# Side-chain recognition in a minibinder designed against YusR

The target was YusR, a homolog of the short-chain dehydrogenases/reductases; the sequence used may represent a single domain. Its site comprised a β-strand available for backbone pairing, flanked by helices and loops bearing both nonpolar and charged side chains.

Target sequence: MKGMFFCARAVVPFMKKSKDGAIVNVGSIAGITGAGSSMPYAVSKSAVHGLTKSLAHALAPEIRVSGVAPGAVATRWWAGREEKMKSMIGSLLLQCIAEPDDVAKLICSLIEQESLTGQIITIDSGQTL

Starting minibinder, 63 residues: QRERPILVTIDFDEDDEEEGKEAAREILKAVREKLEEIYGDDEDELPAFSVSSGEGRLQLVLR

Co-folded model of the target and the binder:
């Protein structure tokens, strides 16, 4: 979390020069639910969501700051865990696990959306609902 | 050229379980690929981003 803040601070002068900067921070639904791989992870992701909002306030109007909160993501980590993956898919409202490419598409859209700042967009196939 | 500086960050820690760390790596790889497709015509517009693992601080910056 501190590193994310310092990286944003380091690029601010460059971004202010352009007057059209975009920052996207990646959180997690663990920062929303408090559940996840570990308590430090969940707390860290909650802090990322708060930092996103604080940076949006501090850096407007020249720099927009948004975030994404992915749920389960279909990565190679699931290799060898096919029954767990199947169970996870069955529990999701959309019955599919997001691909890394789906999350990346959202990030690119946030980069281009000039009317969005300070928002954390959940992309979790309904996992948190 | 496109003059929108971009920072994409994801934070993870050595204490994080491998599911979250793998998701971070694959998401940033996909973001890098898409941004290179959009902005990577190259003429020095590129690679305004870096990825590092294990320290939990990754960022992507375009000019």
């Amino acid at each position: 979390m501190k590193g994310m803040f310092f990286c944003a601070r380091a690029v601010v002068p460059f971004m202010k020069k352009s007057k059209d900067g975009a920052i996207v921070n990646v959180g997690s639904i663990a920062g929303i639910t408090g559940a996840g791989s570990s308590m430090p992870y969940a707390v860290s992701k909650s802090a990322v969501h708060g930092l996103t909002k604080s940076l949006a306030h501090a850096l407007a109007p020249e720099i927009r700051v948004s975030g994404v909160a992915p749920g389960a993501v279909a990565t190679r980590w699931w290799a060898g865990r096919e029954e767990k993956m199947k169970s996870m898919i069955g529990s999701l409202l959309l019955q599919c696990i997001a691909e890394p490419d789906d999350v990346a598409k959202l990030i690119c859209s946030l980069i281009e959306q000039e009317s969005l700042t300070g928002q954390i967009i959940t992309i979790d196939s309904g996992q948190t609902l | 050229q496109r003059e929108r500086p971009i920072l994409v960050t994801i934070d993870f820690d050595e204490d994080d379980e491998e599911e979250g760390k793998e998701a971070a790596r694959e998401i940033l790889k996909a973001v890098r690929e898409k941004l290179e497709e959009i902005y990577g015509d190259d003429e020095d517009e590129l690679p305004a981003f870096s990825v590092s693992s294990g320290e939990g601080r990754l960022q992507l910056v375009l000019r």

All structures and binding effects described here were model predictions, and experiments might show otherwise.

In the starting model, the binder's first strand paired with target Ala22, Val24 and Val26, while its helix lay across target residues 73–77 and 100–111. A script chose the mutations, and each candidate was compared with the baseline, the best design up to that point.

## Asp16Leu + Glu19Asp + Ile27Lys

Predicted binding was greatly reduced by Asp16Leu + Glu19Asp + Ile27Lys. In the baseline, binder Asp16, Glu19 and Ile27 rested against target Tyr41, Trp77 and Val103, respectively. The candidate could not be placed reliably on the target, leaving its contacts unknown. A lysine charge facing nonpolar target Val103 was a plausible liability, although the other mutations may have contributed.

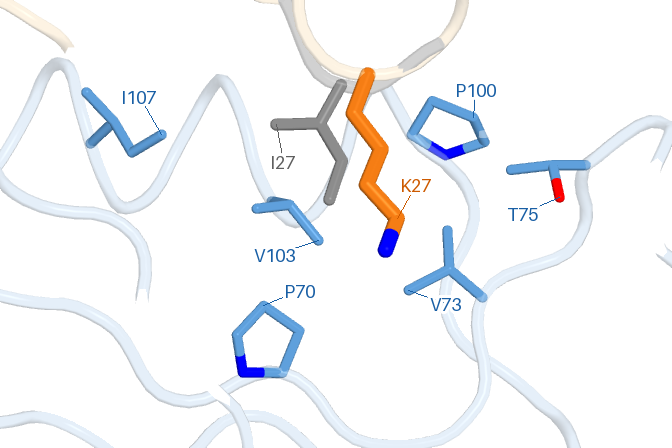
Binder Ile27Lys near target Val73, Pro100, Val103 and Ile107, with the old side chain gray, the new one orange and target residues blue. Each close-up shows one of several predicted models, with close polar atoms joined by dashes; some don't hold up in repeat predictions, and the text doesn't count them.

## Val8Asp + Ala23Tyr + Val31Phe

The calculation disfavored Val8Asp + Ala23Tyr + Val31Phe. Binder Val8 had touched target Ile107, whereas aspartate found no stable partner. Binder Tyr23 kept target Val73 and added Pro70, and Phe31 kept target Ile107 while exchanging Ala104 for Cys108 and Ile111. The binder shifted, and its Arg4 lost a salt bridge to target Asp20. Either charge in a nonpolar patch or displacement by the larger rings could have been responsible.

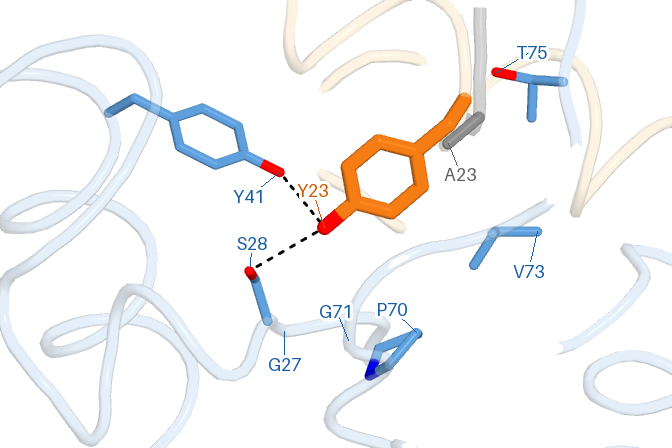
Binder Ala23Tyr with target residues including Tyr41, Pro70, Val73 and Thr75.

## Leu7Pro + Glu22Trp + Leu35Trp

With Leu7Pro + Glu22Trp + Leu35Trp, predicted binding was essentially unchanged, and the baseline stood. Binder residue 7 moved from target Ala8 and Ile23 to Phe14 and Met15. It kept its backbone pairing with target Ala22 but not Val24, consistent with proline's lack of an amide hydrogen. Binder Trp22 still met target Arg76 and Trp77, without the former salt bridge, and Trp35 retained target Ile111 but lost Cys108. New packing by binder Ile6 and Val8 in the shifted complex may have offset these losses.

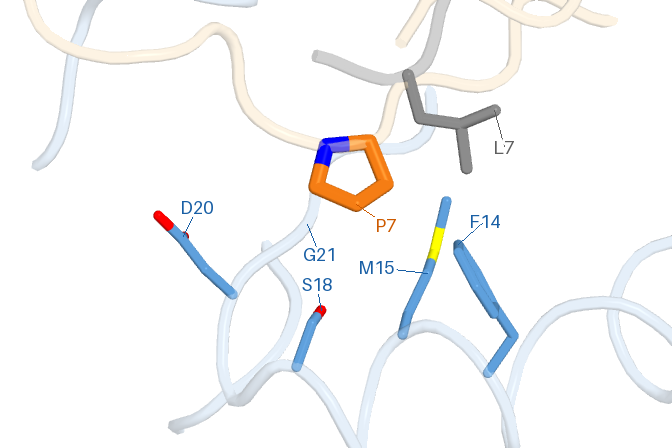
Binder Leu7Pro near target Phe14, Met15 and Ser18, with the old binder superimposed on the new pose.

## Ala23Ile

Ala23Ile was predicted to be tolerated, with no advantage over the baseline. Both side chains at this binder helix position contacted target Val73. The extra nonpolar bulk apparently fitted but reached no new partner.

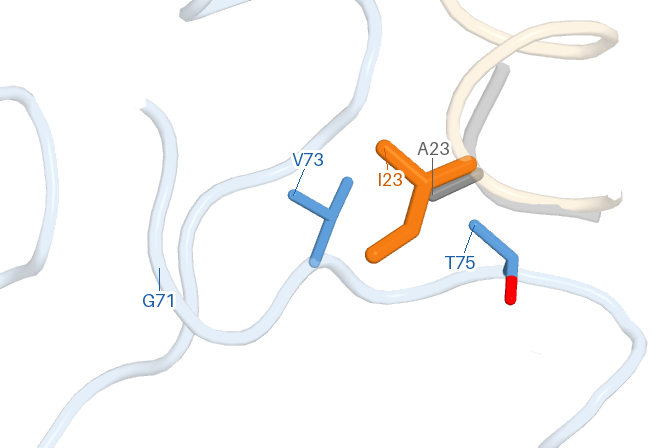
Binder Ala23Ile beside target Gly71, Val73 and Thr75.

## Leu35Glu + Arg57His + Leu62Glu

Under Leu35Glu + Arg57His + Leu62Glu, the modelled interface deteriorated. Leu35 of the binder helix had covered target Cys108 and Ile111, and glutamate held neither. In the binder's third strand, His57 lost arginine's contact with target Gly3, while Glu62 lay against target Phe14, which leucine had only grazed. Carboxylates suit nonpolar surfaces poorly, a likely explanation, though no mutation was tested alone.

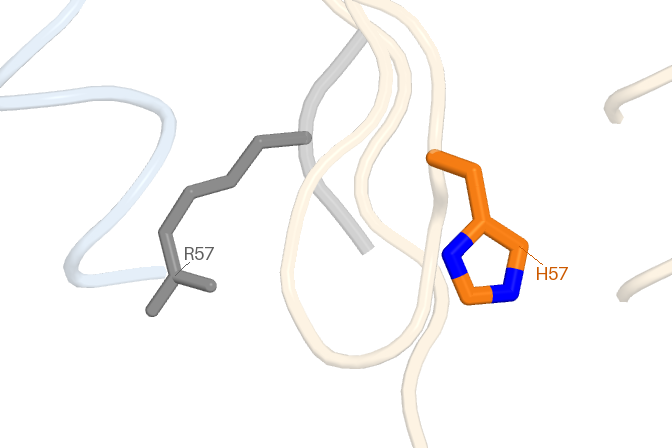
Binder Arg57His, with the old binder superimposed on the new pose and no target residue near enough to draw.

## Glu26Asn

Glu26Asn left predicted affinity about the same and was not retained. Asparagine preserved the binder helix's packing against target Thr75 and Pro100 but lost the hydrogen bond to the backbone of target Arg76. Binder Ala30 also parted from target Pro100. Neither lost contact appeared essential.

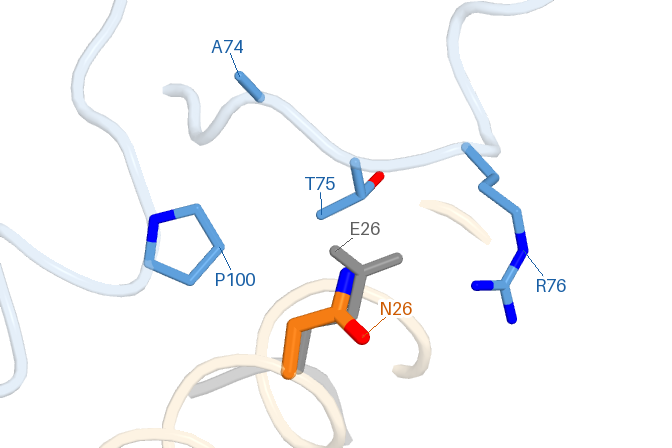
Binder Glu26Asn among target Ala74, Thr75, Arg76 and Pro100.

## Ile6His + Glu26Phe + Ile27Leu

Ile6His + Glu26Phe + Ile27Leu was predicted to be severely damaging. Binder Ile6 had contacted target Ile111, and binder Glu26 and Ile27 had spanned target Thr75, Arg76, Pro100 and Val103. No dependable arrangement emerged for the candidate. Histidine added polarity, phenylalanine added bulk and leucine altered branching, but their effects could not be separated.

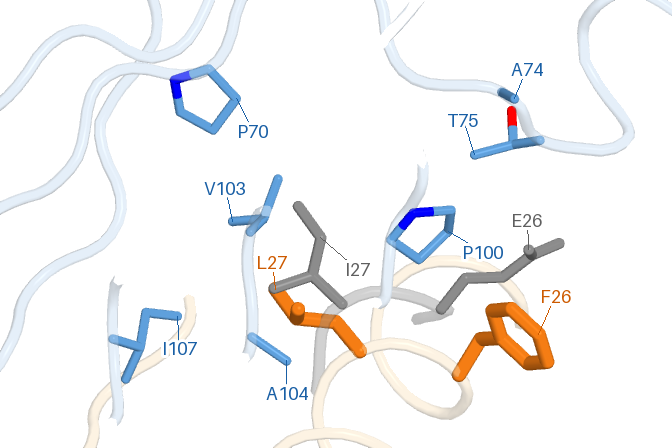
Binder Ile27Leu and Glu26Phe near target Thr75, Pro100, Val103 and Ile107.

## Glu22Tyr + Glu26Val + Val31Arg

On introducing Glu22Tyr + Glu26Val + Val31Arg, predicted affinity decreased sharply, and the binder's placement became uncertain. The original glutamates had lain along target residues 75–77, and binder Val31 had sat against target Ala104 and Ile107. Since positions 22 and 26 had accepted other replacements, a long, charged arginine at this nonpolar contact was the leading suspect, though an unproven one.

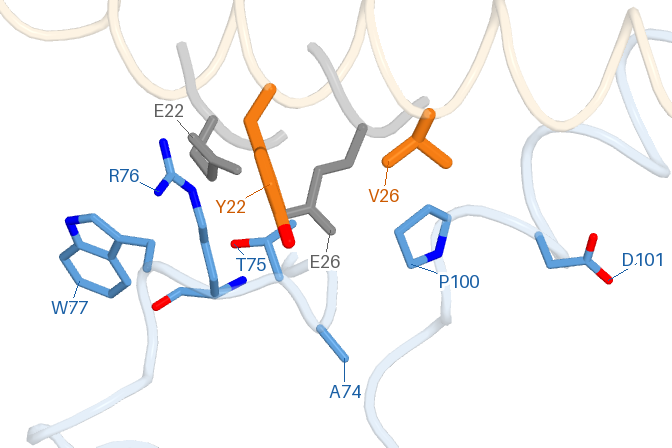
Binder Glu26Val and Glu22Tyr near target Thr75, Arg76, Trp77 and Pro100, with the candidate superimposed on the earlier pose.

## Gly20Glu

Gly20Glu was favored by the calculation and became the baseline. Glycine in the binder helix had scarcely reached target Tyr41; glutamate lay against that residue and hydrogen-bonded to target Ser37. Elsewhere, binder Leu7 gained target Cys7 and binder Arg57 lost target Gly3. The longer side chain probably filled unused space beside polar partners, and replacing glycine may also have steadied the helix.

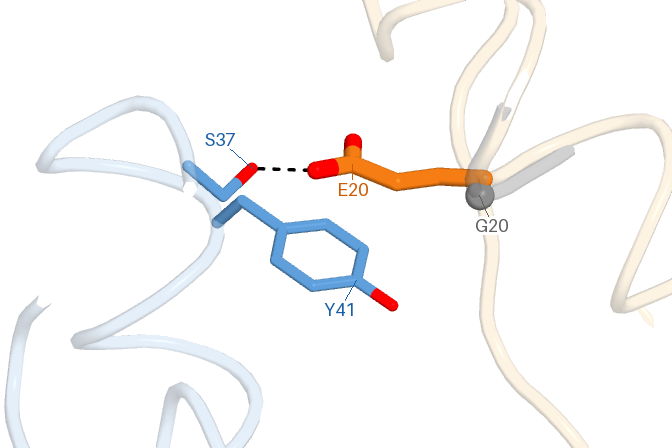
Binder Gly20Glu beside target Ser37 and Tyr41.

## Asp11Phe + Glu18Gly + Lys34Arg

With Asp11Phe + Glu18Gly + Lys34Arg, predicted affinity increased, and all three mutations were carried forward. In the binder's first strand, Phe11 gave up aspartate's hydrogen bond to target Met1 but kept its contacts with target Met4 and Lys45. It added packing against target Asn25 and Val48 and backbone pairing with Val26. Nearby, binder Asp13 gained a hydrogen bond to target Ser37.

Binder residue 18 remained at the margin of target Trp77. Binder Arg34 preserved lysine's salt bridge to target Asp101 while approaching the like charge of Lys105. The contacts thus suggested that the aromatic ring mattered most, although it was not tested alone.

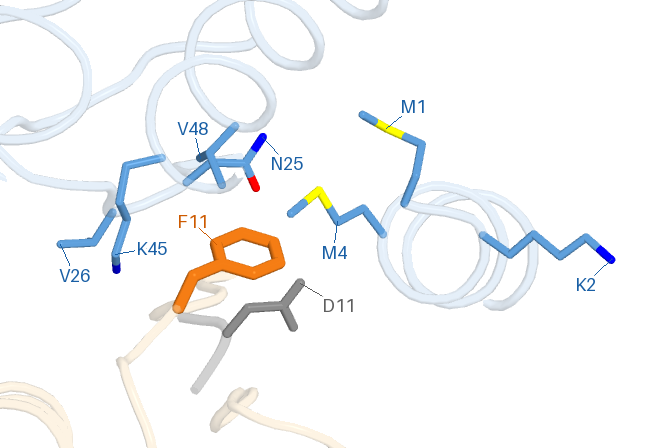
Binder Asp11Phe among target Met4, Asn25, Val26, Lys45 and Val48.

## Asp41Ile + Pro47Ser + Gly54Glu

Asp41Ile + Pro47Ser + Gly54Glu was predicted to be advantageous and joined the baseline. Binder loop positions 41 and 47 had no persistent target partner before or after, and Glu54, in the second strand, gained only a glancing approach to target Cys7. Binder Ile38 and Arg57 regained contact with target Cys108 and Gly3, respectively. The mutated residues' own contacts did not explain the gain, which may have been indirect.

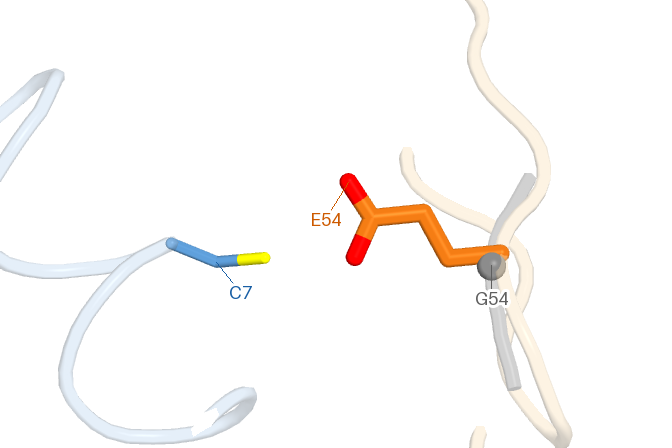
Binder Gly54Glu near target Cys7.

## Ser50Thr

Predicted binding was unchanged by Ser50Thr, so serine stayed. Neither residue at this position in the binder's second strand engaged the target consistently, and a contact gained between binder Leu7 and target Met15 brought no evident benefit.

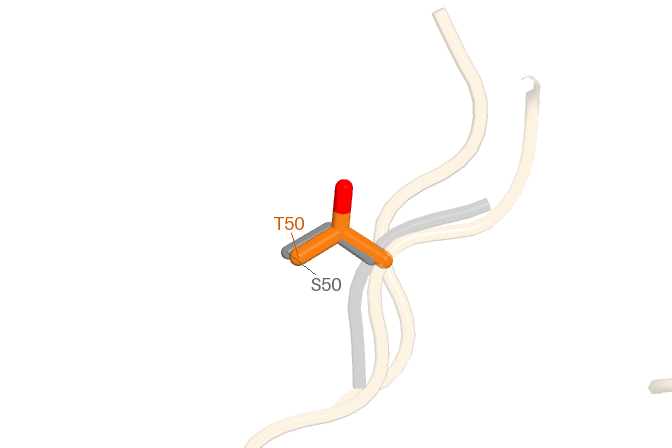
Binder Ser50Thr, with no target residue close enough to show.

## Pro5Thr + Phe11Pro + Glu20Gln

Pro5Thr + Phe11Pro + Glu20Gln reduced predicted binding. Binder Thr5 kept target Phe14 and added backbone pairing with Asp20, but lost proline's packing against target Met15, Ser18 and Gly21. Binder Pro11, lacking an amide hydrogen, no longer paired with target Val26 and also left Met4 and Asn25.

In this baseline, binder Glu20 formed a hydrogen bond with target Tyr41 and a salt bridge with Lys45. Neutral glutamine lost both, though it still lay against the tyrosine and bonded to target Ser37. Any of the three mutations could have contributed.

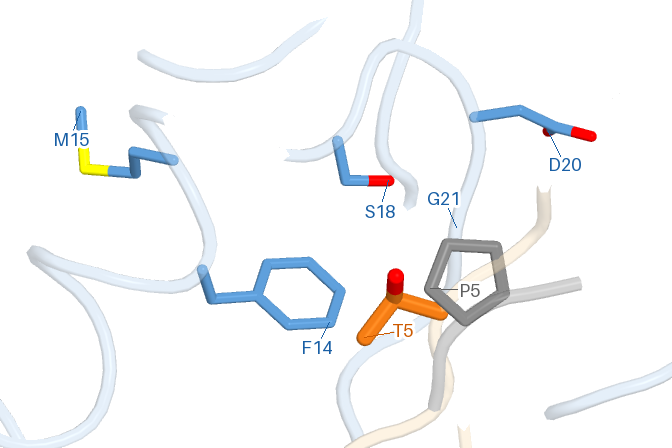
Binder Pro5Thr with target Phe14, Met15, Ser18, Asp20 and Gly21.

## Arg4Gln + Ile6Leu + Ile27Val

Arg4Gln + Ile6Leu + Ile27Val was strongly disfavored by the calculation. Binder Arg4, just before the first strand, had formed salt bridges with target Asp20, Glu112 and Glu114 and a hydrogen bond to the backbone of Ile111. Glutamine retained only packing against target Asp20. Binder Leu6 kept target Ile111 and added Ala22, and binder Val27 still met target Pro100 and Val103. Farther along, binder Phe11 lost its pairing with target Val26.

Removing the positive charge from an acidic cluster was the most visible explanation, despite a new salt bridge from binder Arg2 to target Asp20. However, every candidate that altered binder Ile6 or Ile27 fared very poorly, so their shapes may also have mattered.

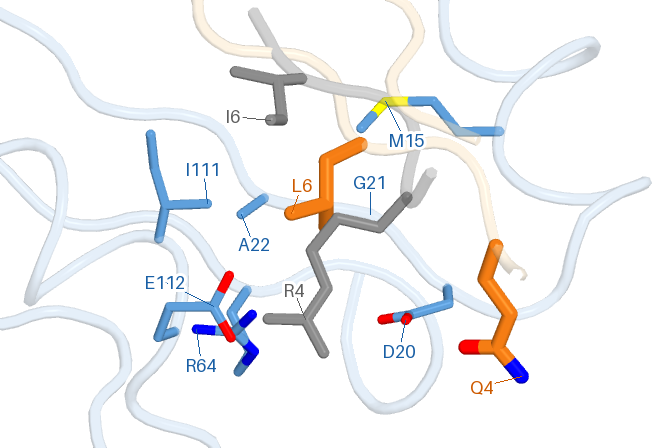
Binder Arg4Gln and Ile6Leu near target Asp20, Ala22, Arg64, Ile111 and Glu112.

## Leu7Met + Phe11Tyr + Glu17Met

The calculation was indifferent to Leu7Met + Phe11Tyr + Glu17Met, and the baseline remained. Binder Met7 kept leucine's backbone pairing and its contacts with target Val11 and Ile23, adding Ala8. Binder Tyr11 reproduced the contacts of phenylalanine. In the binder loop, Met17 lost a salt bridge to target Arg81 but preserved a backbone hydrogen bond to Trp77. The strand apparently accepted replacements of similar size and character.

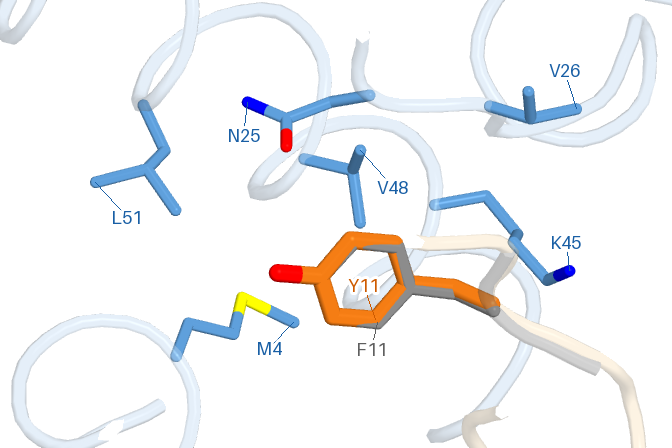
Binder Phe11Tyr among target Met4, Asn25, Val26, Lys45, Val48 and Leu51.

## Arg34Lys

The reversion Arg34Lys was predicted to be tolerated, without gain, and arginine was kept. Both binder side chains formed a salt bridge with target Asp101 and lay along Ala104, Lys105 and Cys108; lysine avoided the close approach to the charge of target Lys105. This equivalence suggested that the earlier gain had come from Asp11Phe, Glu18Gly or both.

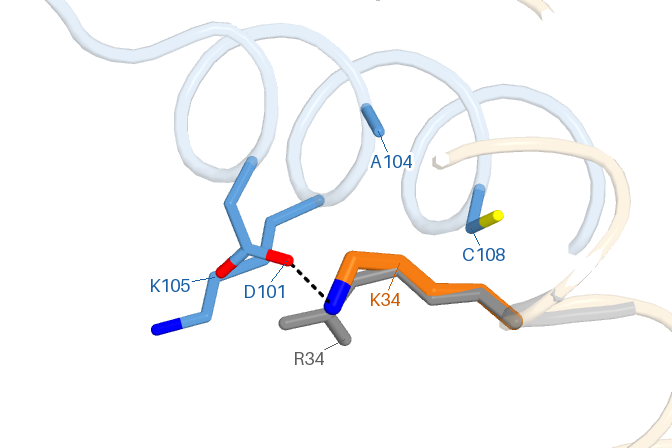
Binder Arg34Lys beside target Asp101, Ala104, Lys105 and Cys108.

## Asp16Arg

After Asp16Arg, predicted binding stayed level, and the mutation was not adopted. Aspartate in this binder loop had only brushed target Ser37 and Trp77. Arginine made a backbone hydrogen bond with target Trp77, and binder Asp15 bonded to target Ser37. Tolerance of a charge reversal suggested a peripheral position.

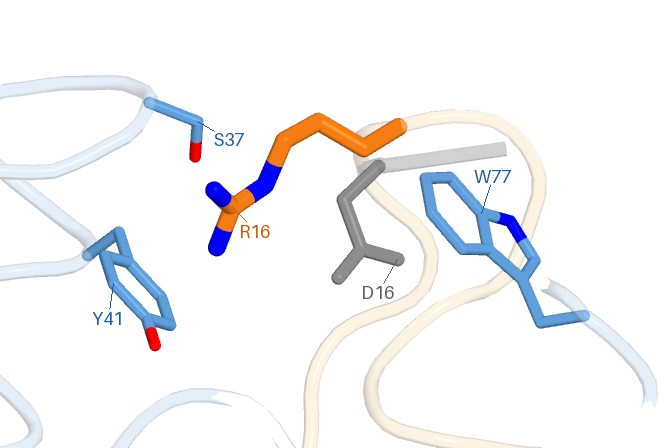
Binder Asp16Arg near target Ser37, Tyr41 and Trp77.

## The resulting design

The best design carried Asp11Phe + Glu18Gly + Gly20Glu + Lys34Arg + Asp41Ile + Pro47Ser + Gly54Glu. Its predicted binding was greatly improved over the start, and its interface was modelled with confidence.

Final sequence: QRERPILVTIFFDEDDEGEEKEAAREILKAVRERLEEIYGIDEDELSAFSVSSEEGRLQLVLR

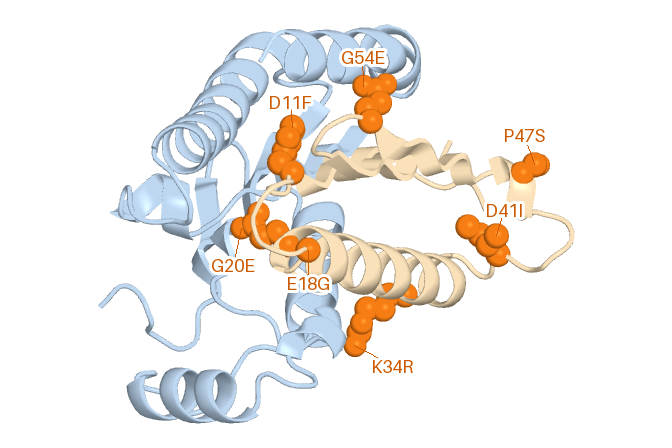
The whole final complex, with the target pale blue, the binder pale orange and side chains differing from the start as orange spheres.

## What the predictions favored

The predictions favored a binder strand paired with target Ala22, Val24 and Val26 and furnished with nonpolar side chains: proline at 5, isoleucine at 6, leucine or methionine at 7, valine at 8, and phenylalanine or tyrosine at 11. On the binder helix, they favored aliphatic residues at 27, 31 and 35, facing the target surface from Pro100 to Cys108.

Complementary charges bordered this core: binder Arg4 against target Asp20, Glu112 and Glu114, and arginine or lysine at 34 against target Asp101. Binder Glu20, beside target Tyr41 and Lys45, was the only gain traced to a single mutation. Binder positions 16, 23, 26 and 50 each tolerated an individual replacement without benefit.

The changes to avoid, all inferred from combined mutations, were charges at binder positions 8, 27, 31 or 35, proline at 11, loss of charge at 4 or 20, and even conservative replacement of Ile6 or Ile27.